Client: The target is the bacterial septation protein SpoVG.

Target sequence: MSEELSLKVVRLHRFDGESKTKAFVDISLGDFIIKGLRVLEGKKGLFLGMPQEKAKDGKWYNAFYPITKEARQSLSDLVLAAYQE

Starting minibinder: GPDYDAMTIDELLDEIEERIGMGGRSPKTQDAAIDLYDAMVDMLELLKRRGDKRHQRRLKRIAAKFARALQRDPENISEAAREYERFAREVLQ

The predicted pose of the binder on its target:
């Protein structure tokens, strides 16, 4: 078992227009794919949106998200750097 | 949950951005949440330029309500939005 899993951007699909969602991003976590991260734009700049799913009850739920500030920042830096290339 | 009363309004807006990023709401509500966040950022800049500490404190209280809504019931931000709209009309009249 790896003690340190690599995070990589696997796919990035950019949008044009006025939507606050600027891209959908898929990443790999070691041998696993996480789909549906988003690049969001607000007045203070770009920020990362986490994947969510619509359940049978019609509500939207988190699917994958960091549980520490450090993990959040690392993931955000990775994805936003890829978006801005 | 986080102690919003201990945060500055700038820290609170950063917290709101993070909670918006976590999702848990329909695309329409997500766009509305970002719009409200953006409006609060613009309002804070205006109030800082005016030196308007009273309205900054009111804005912080509204932002705290918004952060709590995003945390507790992320699909339902309408109360915070209406409160902000009343506040904004007062400031911008």
């Amino acid at each position: 078992m790896s003690e340190e899993l690599s995070l990589k951007v696997v796919r990035l699909h950019r949008f044009d227009g006025e939507s606050k969602t600027k891209a959908f991003v898929d990443i790999s976590l070691g041998d696993f794919i996480i789909k549906g991260l988003r690049v969001l734009e607000g007045k203070k700049g770009l920020f990362l949106g986490m994947p969510q799913e619509k359940a049978k009850d019609g509500k939207w739920y988190n699917a994958f998200y960091p549980i520490t500030k450090e993990a959040r920042q690392s993931l955000s830096d990775l994805v936003l750097a890829a978006y801005q290339e | 949950g986080p102690d919003y009363d201990a945060m500055t309004i700038d820290e609170l807006l950063d917290e709101i951005e993070e909670r918006i990023g976590m999702g848990g709401r329909s695309p329409k509500t997500q766009d509305a949440a970002i719009d409200l966040y953006d409006a609060m950022v613009d309002m804070l800049e205006l109030l800082k330029r005016r030196g308007d500490k009273r309205h900054q404190r009111r804005l912080k209280r509204i932002a705290a309500k918004f952060a709590r809504a995003l945390q507790r019931d992320p699909e339902n931000i309408s109360e915070a939005a209406r409160e902000y709209e009343r506040f904004a009309r007062e400031v911008l009249q």

Consultant: Every structure here is a model, and every binding outcome is predicted rather than measured.

Client: What does E17Q do in the binder's first helix, where E17 rests against target F47?

Consultant: Computed binding goes down, so the starting design stays. Q17 still meets F47. The swap keeps the shape but removes a negative charge, which may matter near target K44.

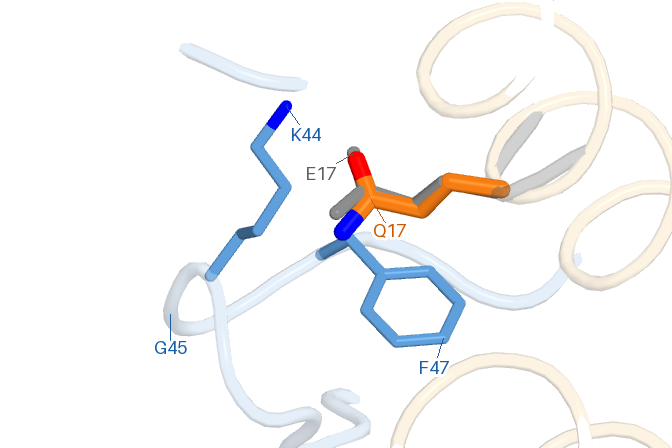
E17Q near target K44, G45 and F47, with the old side chain gray, the new one orange and target residues blue. Here and below, any dashes link polar atoms that lie close in one sampled model; the discussion ignores those that don't recur across predictions.

Client: In the binder's loop, R25 hydrogen-bonds through its backbone to target Q52. What about R25M?

Consultant: Computed binding goes up, making this the best design so far. The backbone bond persists, while binder Q30 gains a hydrogen bond to target R38 and binder D31 meets target K20. Those indirect gains may outweigh binder V41 losing touch with target K43.

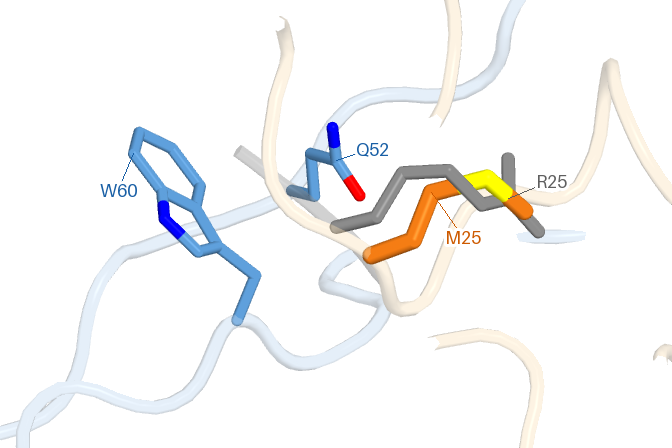
R25M beside target Q52 and W60.

Client: I34, in the binder's second helix, nestles against target K20, L40 and F47. How does I34S fare?

Consultant: It sends computed binding sharply down. S34 reaches only K20, and binder E18 loses a salt bridge to target K69. Small, polar serine probably leaves the hydrophobic L40 and F47 uncovered.

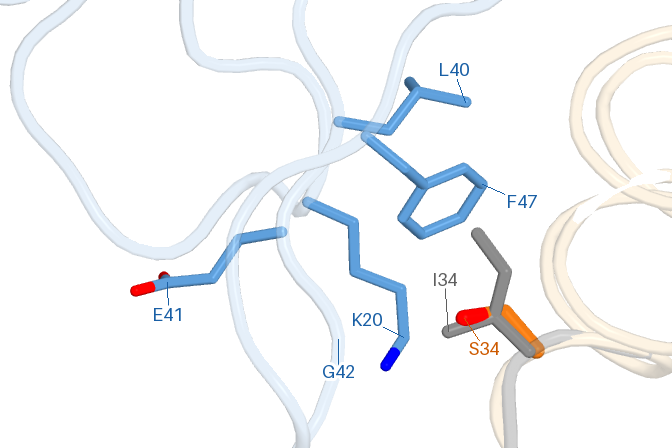
I34S with target K20, L40 and F47.

Client: Back at binder M25, with its backbone bond to target Q52, what does M25K do?

Consultant: Computed binding is about the same, so M25 stays. Lysine makes the same bond, as any of these backbones can. Since lysine is also positive, charge removal alone seems unlikely to explain the gain from replacing arginine.

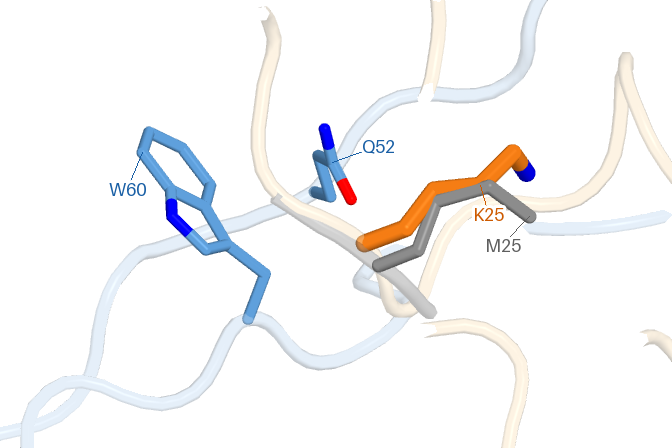
M25K beside target Q52 and W60.

Client: Binder D42 forms a salt bridge with target K43. What happens with D42N?

Consultant: Computed binding holds level, and D42 is kept. N42 still lies against K43 and hydrogen-bonds to it, which suggests a neutral polar partner is enough here.

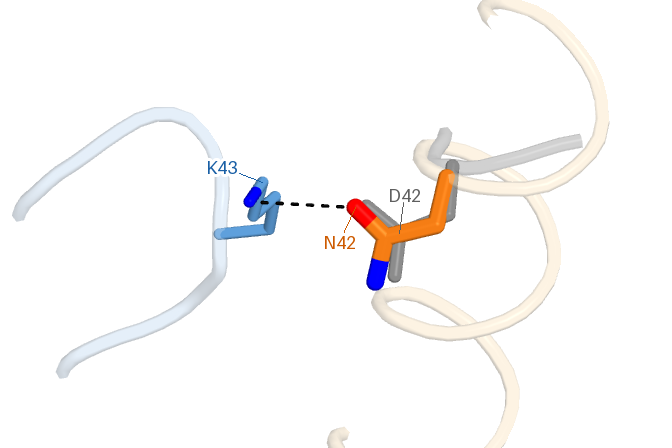
D42N facing target K43.

Client: And V41P, where the binder's valine touches target K44?

Consultant: For this candidate, computed binding goes down. P41 still touches K44, but binder D42 no longer sits snugly against target K43. Proline lacks the backbone hydrogen that a helix needs, so it may distort this stretch.

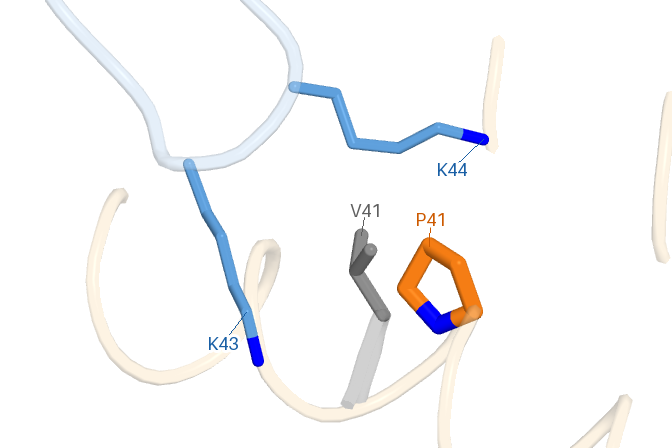
V41P near target K43 and K44.

Client: Binder Y37 only grazes target K44. What comes of Y37L?

Consultant: Computed binding goes up, and L37 joins M25 in the best design so far. Leucine settles against K44, perhaps fitting the hydrocarbon stem of that lysine better than the bulky ring does.

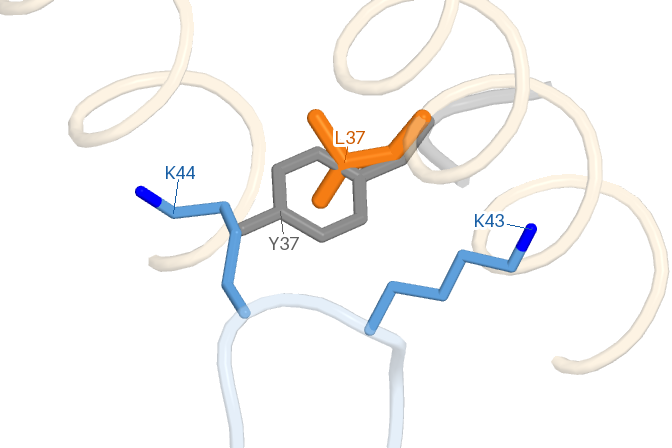
Y37L near target K43 and K44.

Client: Binder D38 lies against target G42 and K43 and hydrogen-bonds to the K43 backbone. How about D38E?

Consultant: Computed binding goes down steeply. E38 keeps those contacts and even adds a salt bridge to target K20, but binder L37 loses target K44. The extra carbon may nudge the helix away from this target loop, though the contacts hardly explain so large a drop.

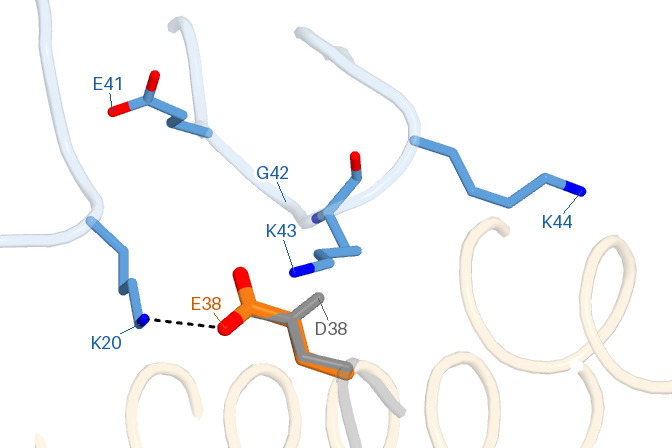
D38E with target K20, G42, K43 and K44.

Client: The backbone of binder G24, in the loop, hydrogen-bonds to target Q52 and N62. What does G24N give?

Consultant: Up goes computed binding, so the best design so far now carries N24 too. It keeps the Q52 bond, rests against N62 and hydrogen-bonds to that residue's backbone. Binder L13 also meets target K44. A short polar side chain plausibly adds a grip that glycine cannot offer.

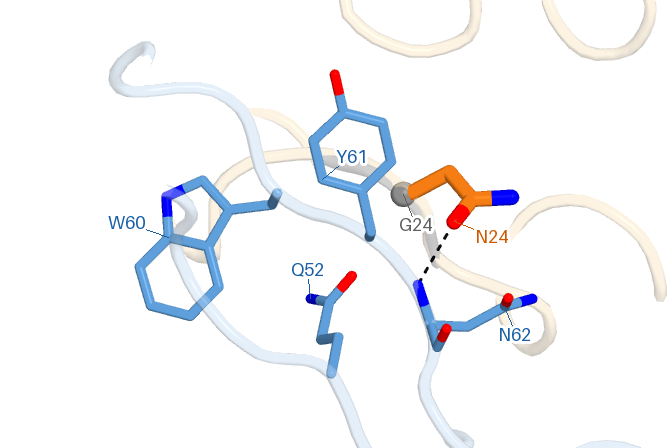
G24N among target Q52, W60, Y61 and N62.

Client: Binder E17 now touches target K44 and F47. What about E17W?

Consultant: Computed binding goes far down. W17 touches both, although binder L13 loses K44. Glutamine and tryptophan each remove the negative charge, which points to an electrostatic role, and tryptophan's bulk may add to the cost.

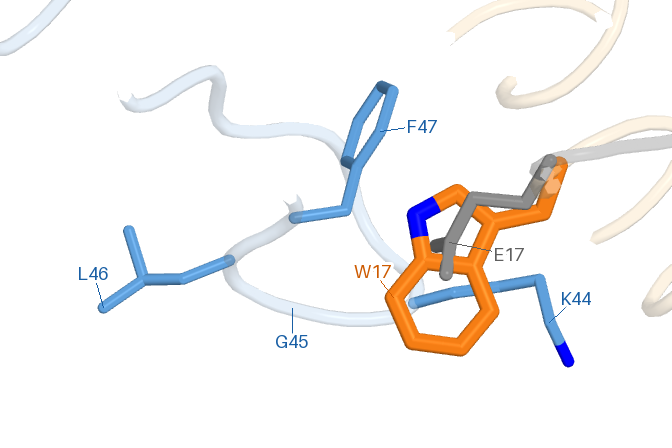
E17W near target K44 and F47.

Client: What if binder I34, against target K20, L40 and F47, is enlarged by I34W?

Consultant: That takes computed binding down heavily. The model cannot place this candidate reliably, so its contacts are unknown. Together with the serine result, this suggests a site sized for a medium hydrophobic side chain.

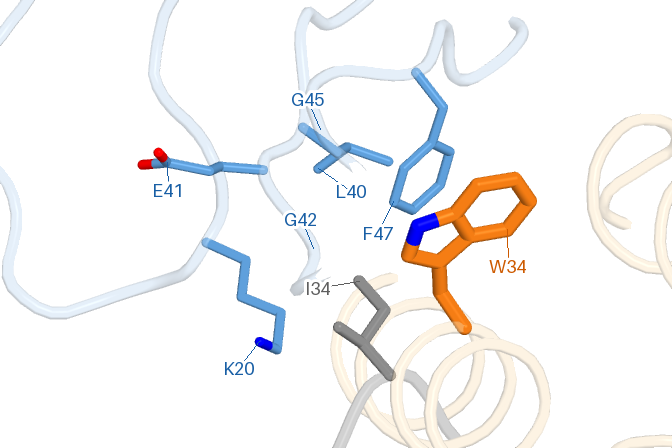
I34W with target K20, L40 and F47.

Client: How does D38T fare, given binder D38's contact with target G42 and its bond to the K43 backbone?

Consultant: Computed binding goes down. T38 still touches K43 but loses both the bond and G42, while binder L13 and L37 part from target K44. Aspartate's particular reach seems to seat this loop better than threonine or glutamate can.

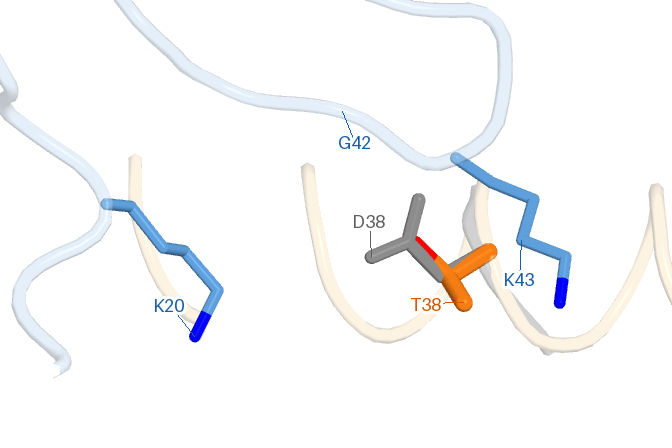
D38T with target K20, G42 and K43.

Client: Binder G21 and target M50 share a hydrogen bond between their backbones. What does G21S change?

Consultant: There is no clear shift in computed binding, so G21 stays. S21 keeps that bond, touches target F47 and hydrogen-bonds to the backbone of target L48. Binder L13 loses target K44, possibly offsetting those gains.

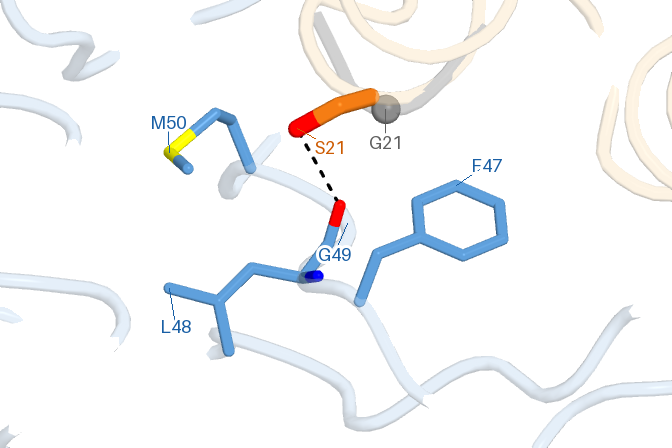
G21S beside target F47, L48 and M50.

Client: And S26P, where the binder's loop serine leans on target W60?

Consultant: Computed binding stays roughly where it is, and S26 is retained. P26 also leans on W60, so the loop apparently accommodates proline. Binder E75 gains contacts with target K59 and W60 while binder L13 loses target K44, with no evident net benefit.

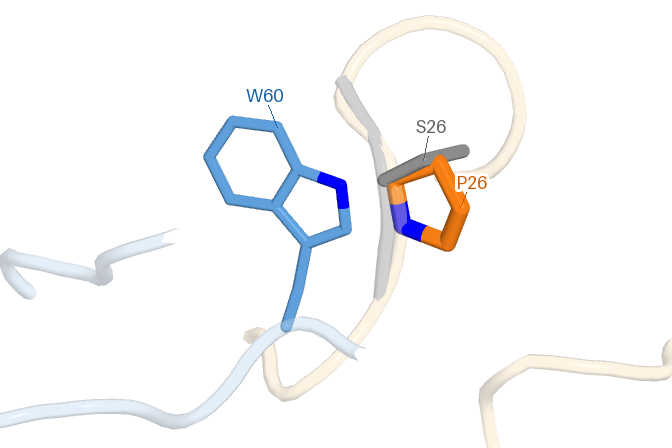
S26P beside target W60.

Client: Binder G23 just brushes target Q52. What follows from G23W?

Consultant: Computed binding goes down a long way. W23 makes a backbone bond to Q52, but binder N24 trades its bonds to target Q52 and N62 for contacts with target W60, and binder M22 shifts from target Y65 to R72. The large ring probably forces the loop to rearrange.

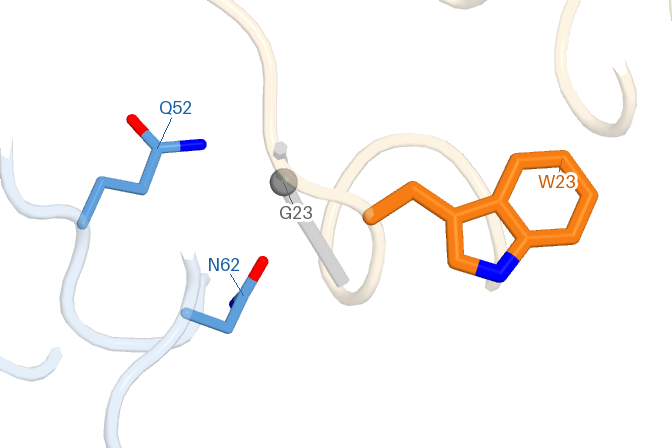
G23W near target Q52 and N62.

Client: Binder M22 lies against target Y65, and its backbone bonds to target N62. What does M22T do?

Consultant: This swap drives computed binding far down. T22 keeps the backbone bond but touches target M50 instead of Y65, and binder N24 loses its bond to target Q52 and its close fit with N62. Short, branched threonine likely cannot match methionine's reach.

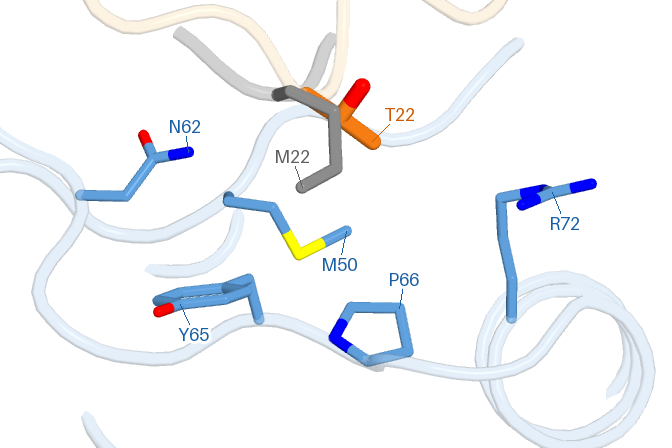
M22T among target M50, N62 and Y65.

Client: Which design comes out best overall?

Consultant: The one carrying G24N, R25M and Y37L, whose computed binding is far above that of the start.

Its sequence: GPDYDAMTIDELLDEIEERIGMGNMSPKTQDAAIDLLDAMVDMLELLKRRGDKRHQRRLKRIAAKFARALQRDPENISEAAREYERFAREVLQ

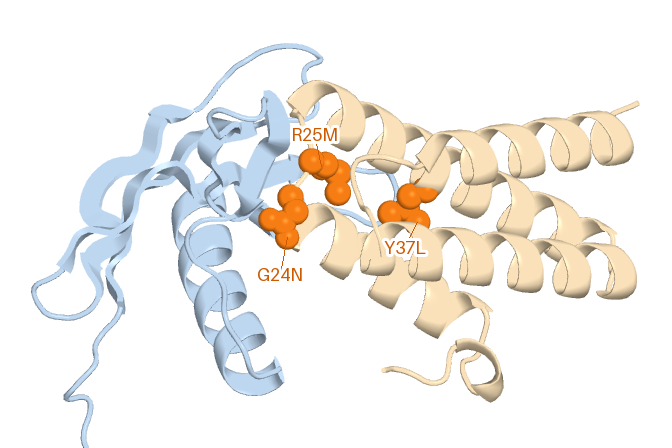
The whole final complex, with the target pale blue, the binder pale orange and the side chains changed by G24N, R25M and Y37L as orange spheres.

Client: So what does this target want from a binder?

Consultant: The predictions favor a medium hydrophobic side chain at binder position 34, covering target L40 and F47, and a long, flexible one at 22, reaching target Y65. Around the target loop from G42 to K44, they favor glutamate at binder position 17, leucine at 37 and aspartate at 38. In the binder's loop, they favor glycine at 23, asparagine at 24 and methionine or lysine at 25, with hydrogen bonds to target Q52 and N62. The binder swaps G21S, S26P and D42N are tolerated without a predicted gain.

They argue against tryptophan at binder positions 17, 23 and 34, shorter polar side chains at 22 and 34, loss of the charge at 17, and proline in the helix at 41. At 38, even glutamate is disfavored despite its extra salt bridge, so fit appears to count for more than added contacts.